Redesigning a nanobody against a plant protein kinase

The target is a non-specific serine/threonine protein kinase from flowering plants (Mesangiospermae), possibly just one domain of it: MCENIAAYLYVSLLHPFQIGNAAYHNDNLYEELKRSIPQLANLLLSAEEDKTKANAAGALSNLIRNSNKLCEDIVSKGALQALLKLVADCSAVALNPTRKDAINESPLKIALFSLAKMSSHQPCRQFIRSSELFPVIGRLRQSPESTIANYASLIINKVSEA

The starting binder is a nanobody of 126 residues: DVQLVESGGGLVQAGGSLRVSCAASGRTFSIHSRGWFRQAPGKEREFVAAINLIDDGTYYADSVKGRFTISRDSAKNTVYLQMNSLKPEDTAVYYCAAEDLGSFPPSYRAEDMDYWGQGTQVTVSS

The two are predicted to dock like this:
Amino acid sequence: MCENIAAYLYVSLLHPFQIGNAAYHNDNLYEELKRSIPQLANLLLSAEEDKTKANAAGALSNLIRNSNKLCEDIVSKGALQALLKLVADCSAVALNPTRKDAINESPLKIALFSLAKMSSHQPCRQFIRSSELFPVIGRLRQSPESTIANYASLIINKVSEA
Amino acid sequence: DVQLVESGGGLVQAGGSLRVSCAASGRTFSIHSRGWFRQAPGKEREFVAAINLIDDGTYYADSVKGRFTISRDSAKNTVYLQMNSLKPEDTAVYYCAAEDLGSFPPSYRAEDMDYWGQGTQVTVSS
């Protein structure tokens, strides 16, 4: 268990997309890969590189692809909250187009994509809709970047479904 | 709905080059990657290449890596596959495919695709 978690964390720091891709293509690994959820959430919150955050967000969305049986774990292990926090942290910069520096919006875009995908599952919809960070998604519909605005609108539409 | 239309196939000699195109139309805002698959006669469809439309990440099957290049033109909603150093074993029908809210990285499995083009024939002669 601990030895496998250490190996998993090393792979997640360098190649988190490999874990997400394996889960996407091998349903038998879902139960064994759910132990990765806390580590992916930690990468969303604490990784230094934007690419690592983006890959961690993508890996989480892939874990839920073929089954909602991991939805409860994604919520209860803090990964969905970590995605929402990443969106909130990135949104202040993304909604201020007068800033002079190059802005890498890849983590924001992939986090929003992952939230949109998770919004297809009821436990995730309920969590997103009730989060105090949910209004940030509403504001992102005003983004001048069309991908961000479109994902924000998609999330709003999905969480509004009965 | 989403429609994918391939073009640019044809006959080319071994060692030659060809570029195929995939134009997308319809409600494409939830399509975040575009992929190329190919099917030779009597064989199953196999993954060739894909591009992540969010961050322009590119992915290739080992058999084409270094020879094929996938790229896109976002203004035309079109993805290209530049095929260089072509071999007779590259002969196949090339299909464009996409998954609605797909994986990251894009799926390499044909059964995961929601949308398919009608295909374009590429024939590489000896």
């Amino acid at each position: 268990m601990c030895e496998n978690i250490a190996a998993y964390l090393y792979v997640s720091l360098l190649h988190p997309f490999q874990i997400g891709n394996a889960a996407y293509h091998n349903d038998n690994l879902y139960e064994e890969l759910k132990r990765s959820i806390p580590q992916l959430a930690n990468l969303l919150l604490s990784a230094e590189e934007d690419k690592t955050k983006a890959n961690a967000a993508g890996a989480l969305s892939n874990l839920i692809r073929n089954s909602n049986k991991l939805c409860e774990d994604i919520v209860s292990k803090g990964a969905l909250q970590a995605l929402l926090k990443l969106v909130a942290d990135c949104s202040a910069v993304a909604l201020n187009p007068t800033r002079k520096d190059a802005i890498n919006e890849s983590p924001l875009k992939i986090a929003l994509f992952s939230l949109a995908k998770m919004s297809s599952h009821q436990p995730c919809r309920q969590f997103i809709r009730s989060s105090e960070l949910f209004p940030v998604i509403g504001r992102l519909r005003q983004s001048p970047e069309s991908t961000i605005a479109n994902y924000a609108s998609l999330i709003i539409n999905k969480v509004s479904e009965a | 709905d989403v429609q994918l239309v391939e073009s640019g196939g044809g006959l080319v000699q071994a060692g030659g080059s060809l570029r195929v195109s995939c134009a997308a139309s319809g409600r494409t805002f939830s399509i975040h990657s575009r992929g190329w698959f190919r099917q030779a006669p009597g064989k199953e469809r196999e993954f060739v290449a894909a591009i992540n439309l969010i961050d322009d990440g590119t992915y290739y099957a080992d058999s084409v890596k270094g020879r094929f290049t996938i790229s896109r033109d976002s203004a035309k909603n079109t993805v290209y596959l530049q095929m260089n150093s072509l071999k007779p074993e590259d002969t196949a029908v090339y299909y464009c495919a996409a998954e609605d809210l797909g994986s990251f990285p894009p799926s390499y499995r044909a059964e995961d695709m929601d949308y398919w083009g009608q295909g374009t024939q590429v024939t590489v002669s000896s």

The site is helical, and residues are numbered sequentially along each chain, without an antibody numbering scheme. The binder's CDR1 and CDR2 loops meet a largely hydrophobic patch formed by the target's I110, F113, Y151 and L154. Its CDR3 reaches from that patch across the target's N62, R65 and K117 to F17, N21, Y24 and H25. All structures and outcomes here come from computer prediction, and nothing was measured in a laboratory. Each variant is made from the running best and compared with it, and every replacement is in the binder.

The first variant, R109G, is predicted to bind worse. The CDR3 arginine rests against the target's H25, and glycine has no side chain to do so. That contact may help hold the starting arrangement, but the new complex is too uncertain to read.

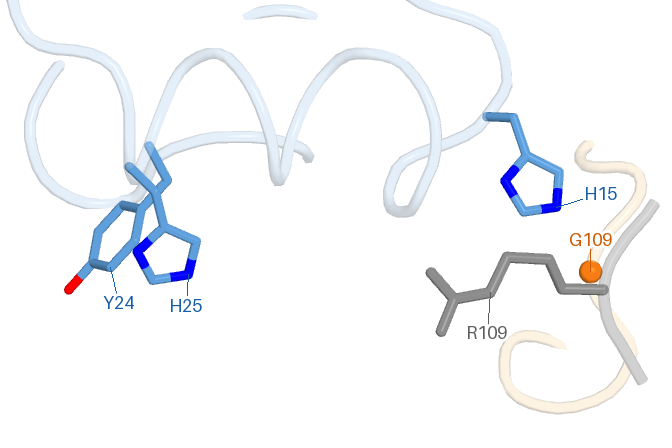
R109G is shown near the target's H15, Y24 and H25, with the old side chain in gray, the new in orange and target residues in blue. These views use one predicted model apiece and draw its polar contacts as dashes; only those that persist from model to model count as bonds in the text.

S107N, also in CDR3, is expected to hurt. Serine lies against the target's Y24, and the larger asparagine gives no reliable binding geometry. Room may be limited at this position.

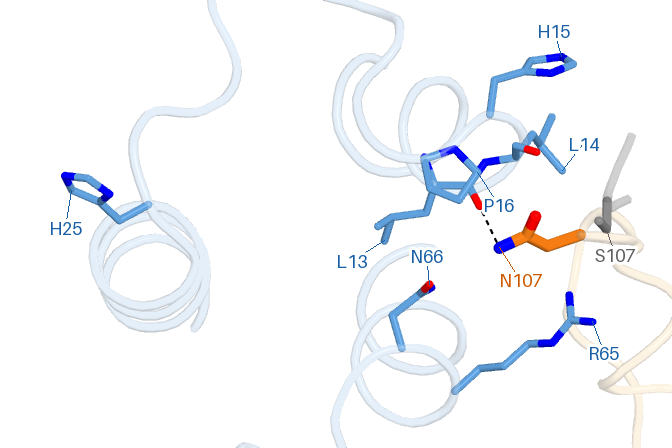
S107N is shown with target residues including H15, P16, H25 and R65.

With G102L, the nanobody is predicted to bind worse. This CDR3 glycine hydrogen-bonds through its backbone to the target's K117. Glycine allows backbone angles that are costly for other residues, so leucine may disturb the loop, although the model cannot place the variant with confidence.

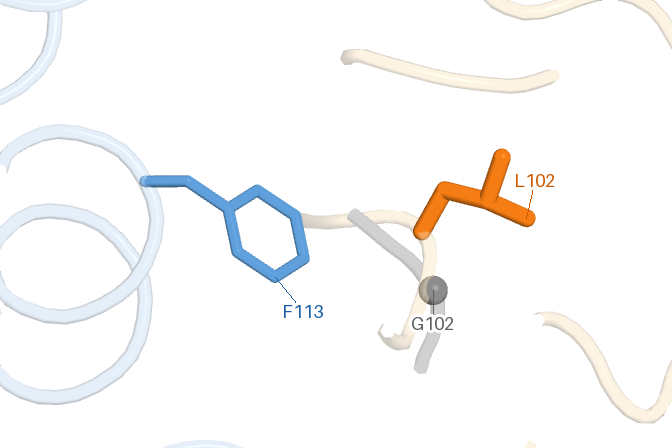
G102L is shown beside the target's F113.

Combining L101I with R109F is expected to hurt. In CDR3, L101 sits against the target's F113 and L154, while R109 meets its H25. Isoleucine branches closer to the backbone and phenylalanine removes a charge, but the uncertain structure cannot show which matters.

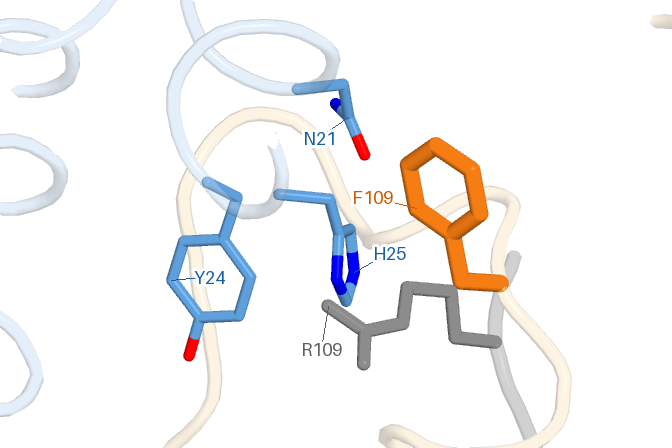
R109F is shown with the target's N21, Y24 and H25.

The variant carrying G102Q and S107R is predicted to bind worse, and its placement is doubtful. Long side chains replace small residues beside the target's K117 and Y24. This agrees with the single replacements at both positions.

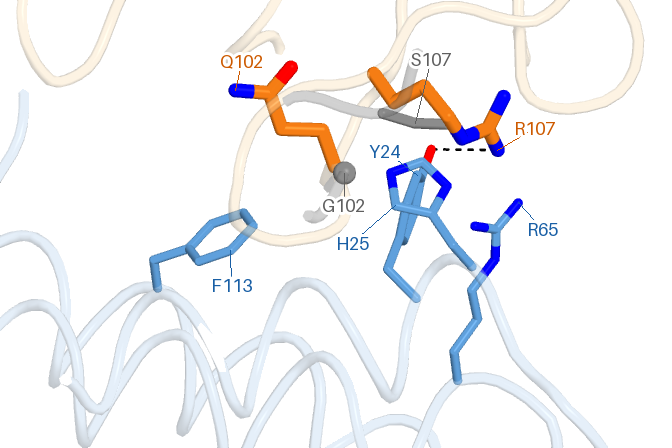
S107R and G102Q are shown with the target's Y24, H25, R65 and F113.

Together, L101I, G102K and D112P are expected to hurt severely, and no dependable complex emerges. Besides altering positions 101 and 102, they replace a CDR3 aspartate touching the target's Y24 with a rigid, uncharged proline. Lysine near the target's K117 might add repulsion, but the effects cannot be separated.

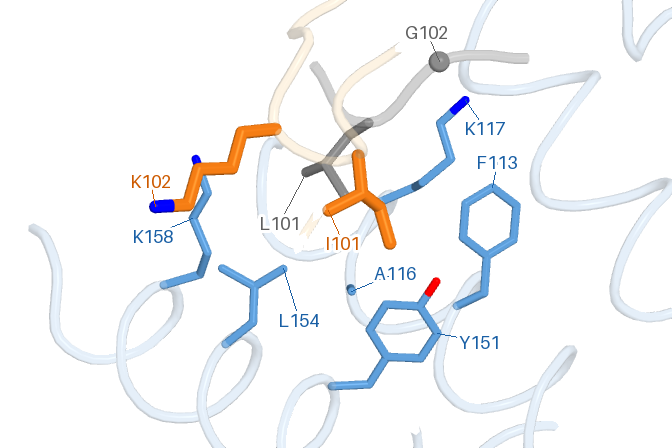
L101I and G102K are shown with target residues including F113, K117, Y151 and L154.

P105R is predicted to bind worse. The proline lies against the target's F17 and N21, and its ring may also fix the shape of CDR3. Flexible arginine would lose that constraint, though its own contacts remain unresolved.

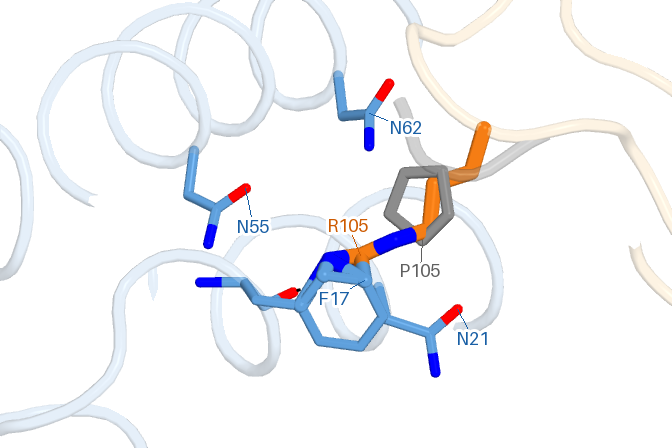
P105R is shown with the target's F17, N21, N55 and N62.

The combination of F29L, L101I and S103R is expected to hurt. It reshapes the CDR1 and CDR3 side chains touching the target's L154 and puts a large positive residue where serine meets its Y24. The structure is too uncertain to single out a cause.

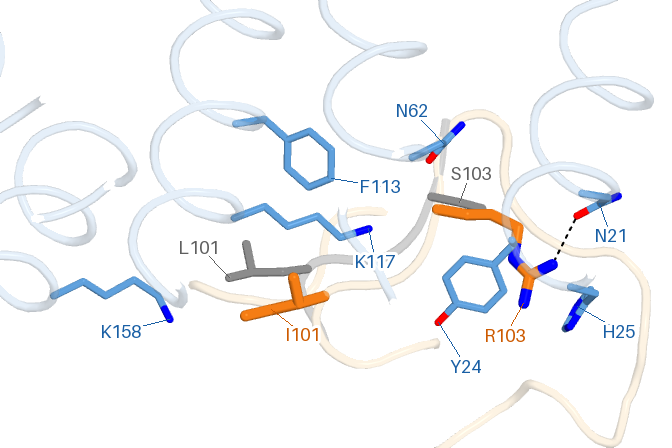
S103R and L101I are shown with target residues including Y24, N62, F113 and K117.

With F29Y, S30V and I54L, the nanobody is predicted to bind better, and this variant becomes the running best. In CDR1, Y29 keeps the contact with the target's L154, reaches its N150 and makes a backbone hydrogen bond with its Y151. In CDR2, L54 retains the target's K109, I110 and Y151 and adds F113, suggesting that leucine fits the hydrophobic patch more fully. Neither residue at position 30 holds a consistent contact, and the binder's H32 loses both its hydrogen bond and its packing with Y151. No single replacement can take the credit.

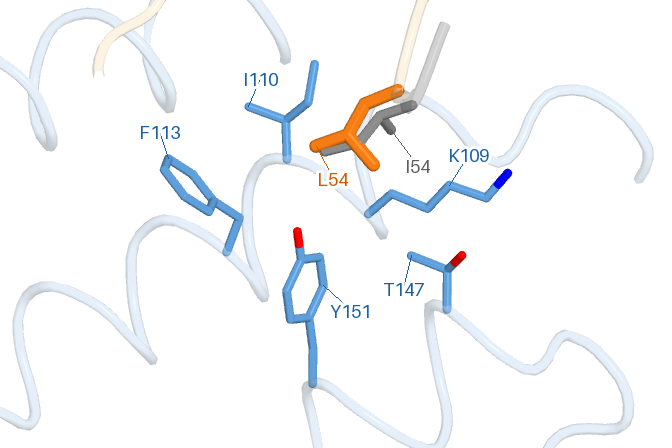
I54L is shown with the target's K109, I110, F113, T147 and Y151.

A variant with H32F, D55G and P105Y is predicted to bind worse. In CDR1, F32 adds the target's I110 to the existing F113 contact, while G55 in CDR2 gives up a faint contact with the target's S106. Y105 trades the target's F17 and N21 for P16, G20 and a hydrogen bond to N55. New contacts need not mean a gain, and losing the proline may again be costly.

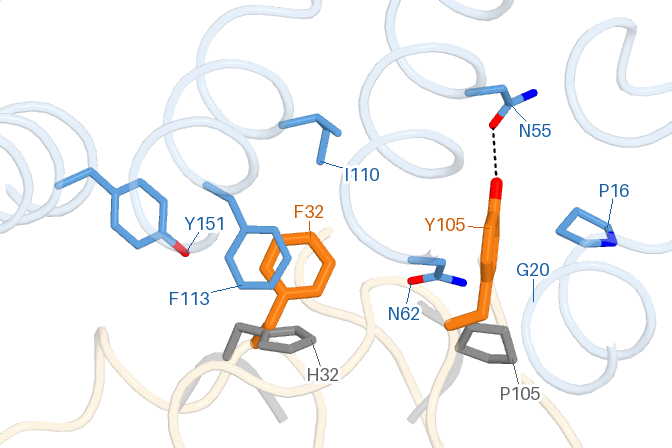
P105Y and H32F are shown with target residues including P16, G20, N55, I110 and F113.

S103D is expected to make little difference and is not kept. Where serine touches the target's Y24, aspartate meets its N62 and R65 and forms a salt bridge with its K117. The binder's D112 meanwhile loses a salt bridge with R65, so one charge pair may simply offset the other.

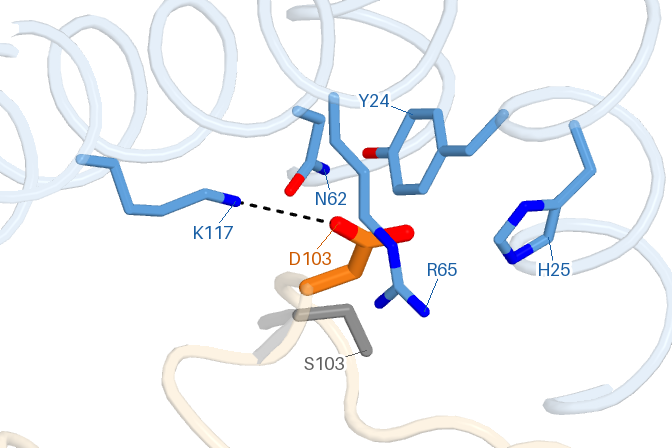
S103D is shown with the target's Y24, H25, N62, R65 and K117.

H32N is expected to help and joins the running best. Histidine and asparagine both lie against the target's F113, so the contacts do not explain the gain. The smaller polar side chain may fit more easily beside the patch.

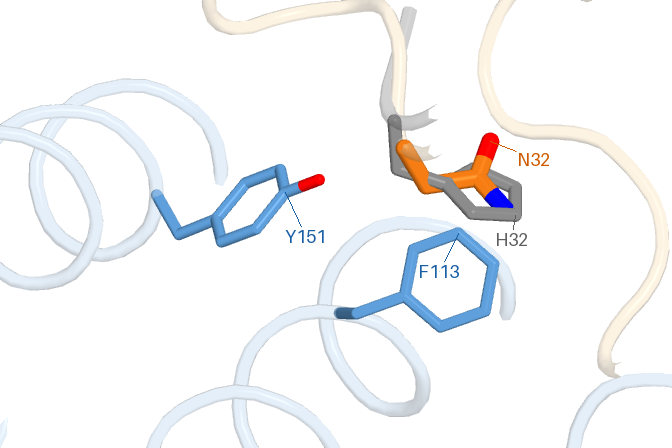
H32N is shown with the target's F113 and Y151.

Introducing Y29W, L101P and P105V gives a variant predicted to bind far worse, with no trustworthy placement. In the running best, Y29 touches the target's N150, L101 its F113, K117 and L154, and P105 its P16 and F17. Adding one proline and removing another could reshape CDR3, and the bulkier tryptophan may also contribute.

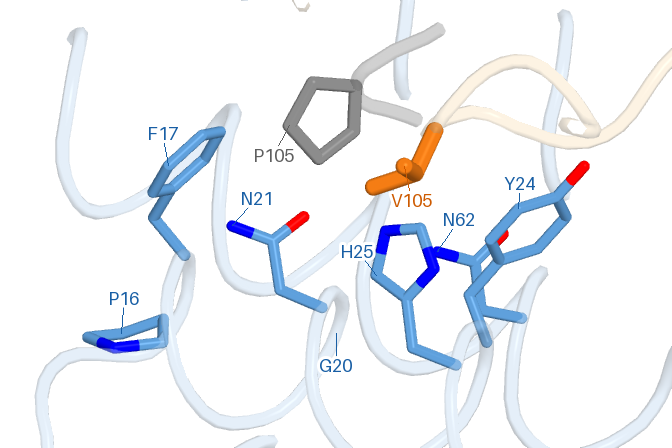
P105V is shown with target residues including P16, F17, N21 and Y24.

S107V is expected to hurt. Serine now only grazes the target's H25, and valine brushes its H15 and P16 instead. The binder's E99 gains a salt bridge with the target's R65, but L54 loses a backbone hydrogen bond to the target's S106, and R109 leaves H25. As with asparagine and arginine, a larger residue here seems to unsettle the fit.

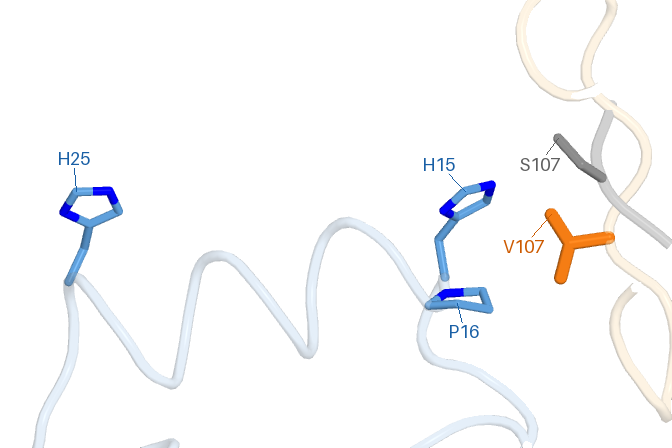
S107V is shown with the target's H15, P16 and H25.

Pairing V30S with Y108G is predicted to give better binding, and both are carried forward. The restored serine makes a backbone hydrogen bond with the target's Y151, where valine had no lasting contact. Glycine gives up the CDR3 tyrosine's contacts with the target's F17 and N21, and the nanobody repositions. Its E99 pairs with the target's R65 and its L101 reaches Y151, while S103 and R109 leave the target's Y24 and H25. Removing the ring may permit a better seating, but the serine could matter too.

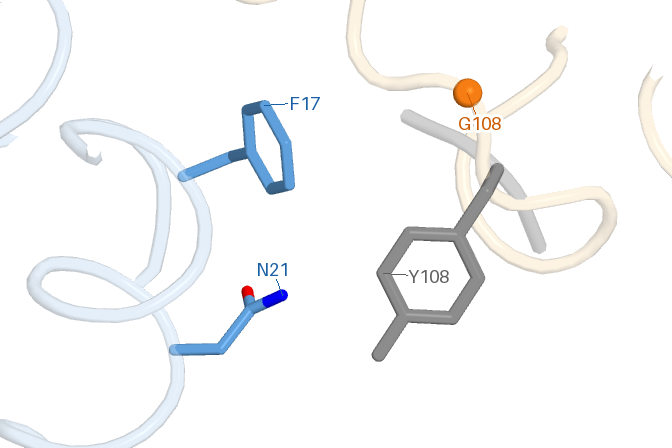
Y108G is shown with the target's F17 and N21.

With S103L and R109S, predicted binding is about the same, so the running best stays. The nanobody shifts, and leucine adds the target's N62 to serine's contact with R65. R109 by now only skims the target's N21, and S109 makes no consistent contact. Having already left H25, the arginine may be easier to spare than at the start.

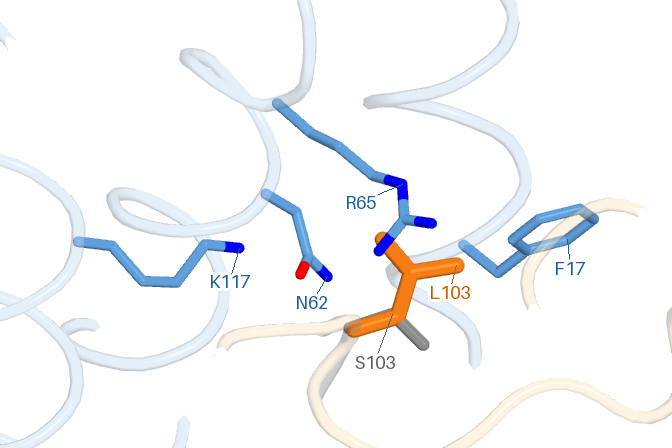
S103L is shown with the target's F17, N62, R65 and K117.

S33A, S103L and F104Y together are also expected to leave binding about level, and they are not kept. Position 33 in CDR1 makes no regular contact either way, while L103 reaches the target's G20 and N62 as well as R65. In CDR3, Y104 preserves phenylalanine's contacts with the target's G58 and I110 and its backbone hydrogen bond to N62, and adds a hydrogen bond to the target's K51. The binder's D55 also pairs with K51, and its Y59 meets the target's F17. The contacts do not explain why these additions bring no gain.

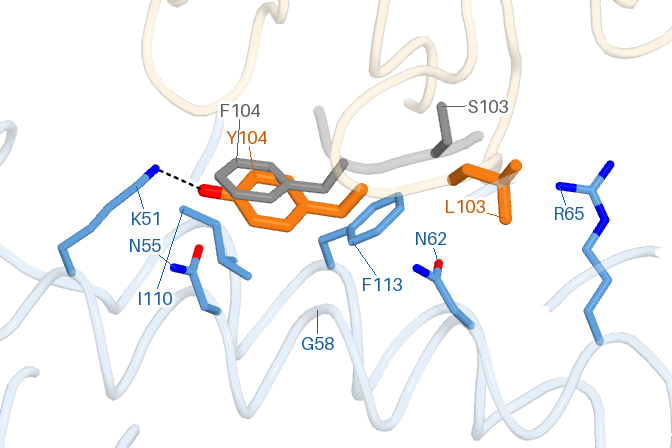
F104Y and S103L are shown with target residues including K51, G58, N62, R65 and I110.

The best design overall carries F29Y, H32N, I54L and Y108G. It has a confidently modelled interface and is predicted to bind far better than the starting nanobody: DVQLVESGGGLVQAGGSLRVSCAASGRTYSINSRGWFRQAPGKEREFVAAINLLDDGTYYADSVKGRFTISRDSAKNTVYLQMNSLKPEDTAVYYCAAEDLGSFPPSGRAEDMDYWGQGTQVTVSS

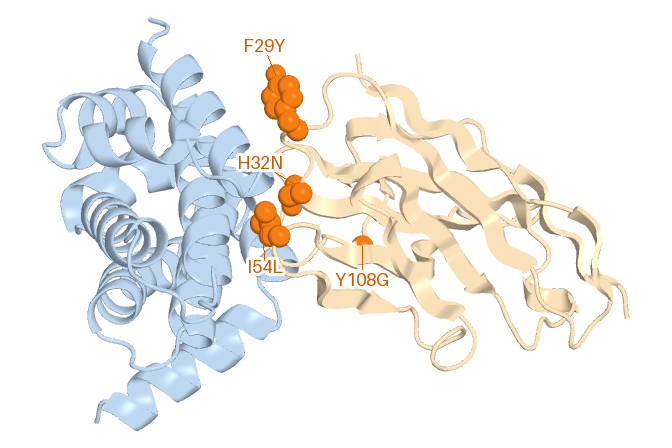
The whole final complex is shown with the target in pale blue, the binder in pale orange and the side chains that differ from the start as orange spheres.

The predictions favor covering the target's I110, F113, Y151 and L154 with leucines at binder positions 54 and 101 and an aromatic ring at 104. In CDR1, they favor the small polar N32 beside the target's F113, with Y29 against its N150 and S30 bonded to its Y151. The target's R65 is met by the acidic E99 and D112, while the binder's G102 and F104 make backbone hydrogen bonds with the target's K117 and N62.

They also favor keeping glycine at binder position 102, proline at 105 and serine at 107, and the best design has glycine at 108. Replacements at 101 appear only in combinations, but all of those are predicted to bind worse. Position 103 tolerates aspartate or leucine without an expected gain. The main things to avoid are bulk at 102 or 107, moving the prolines of CDR3, and assuming that an extra contact will improve predicted binding.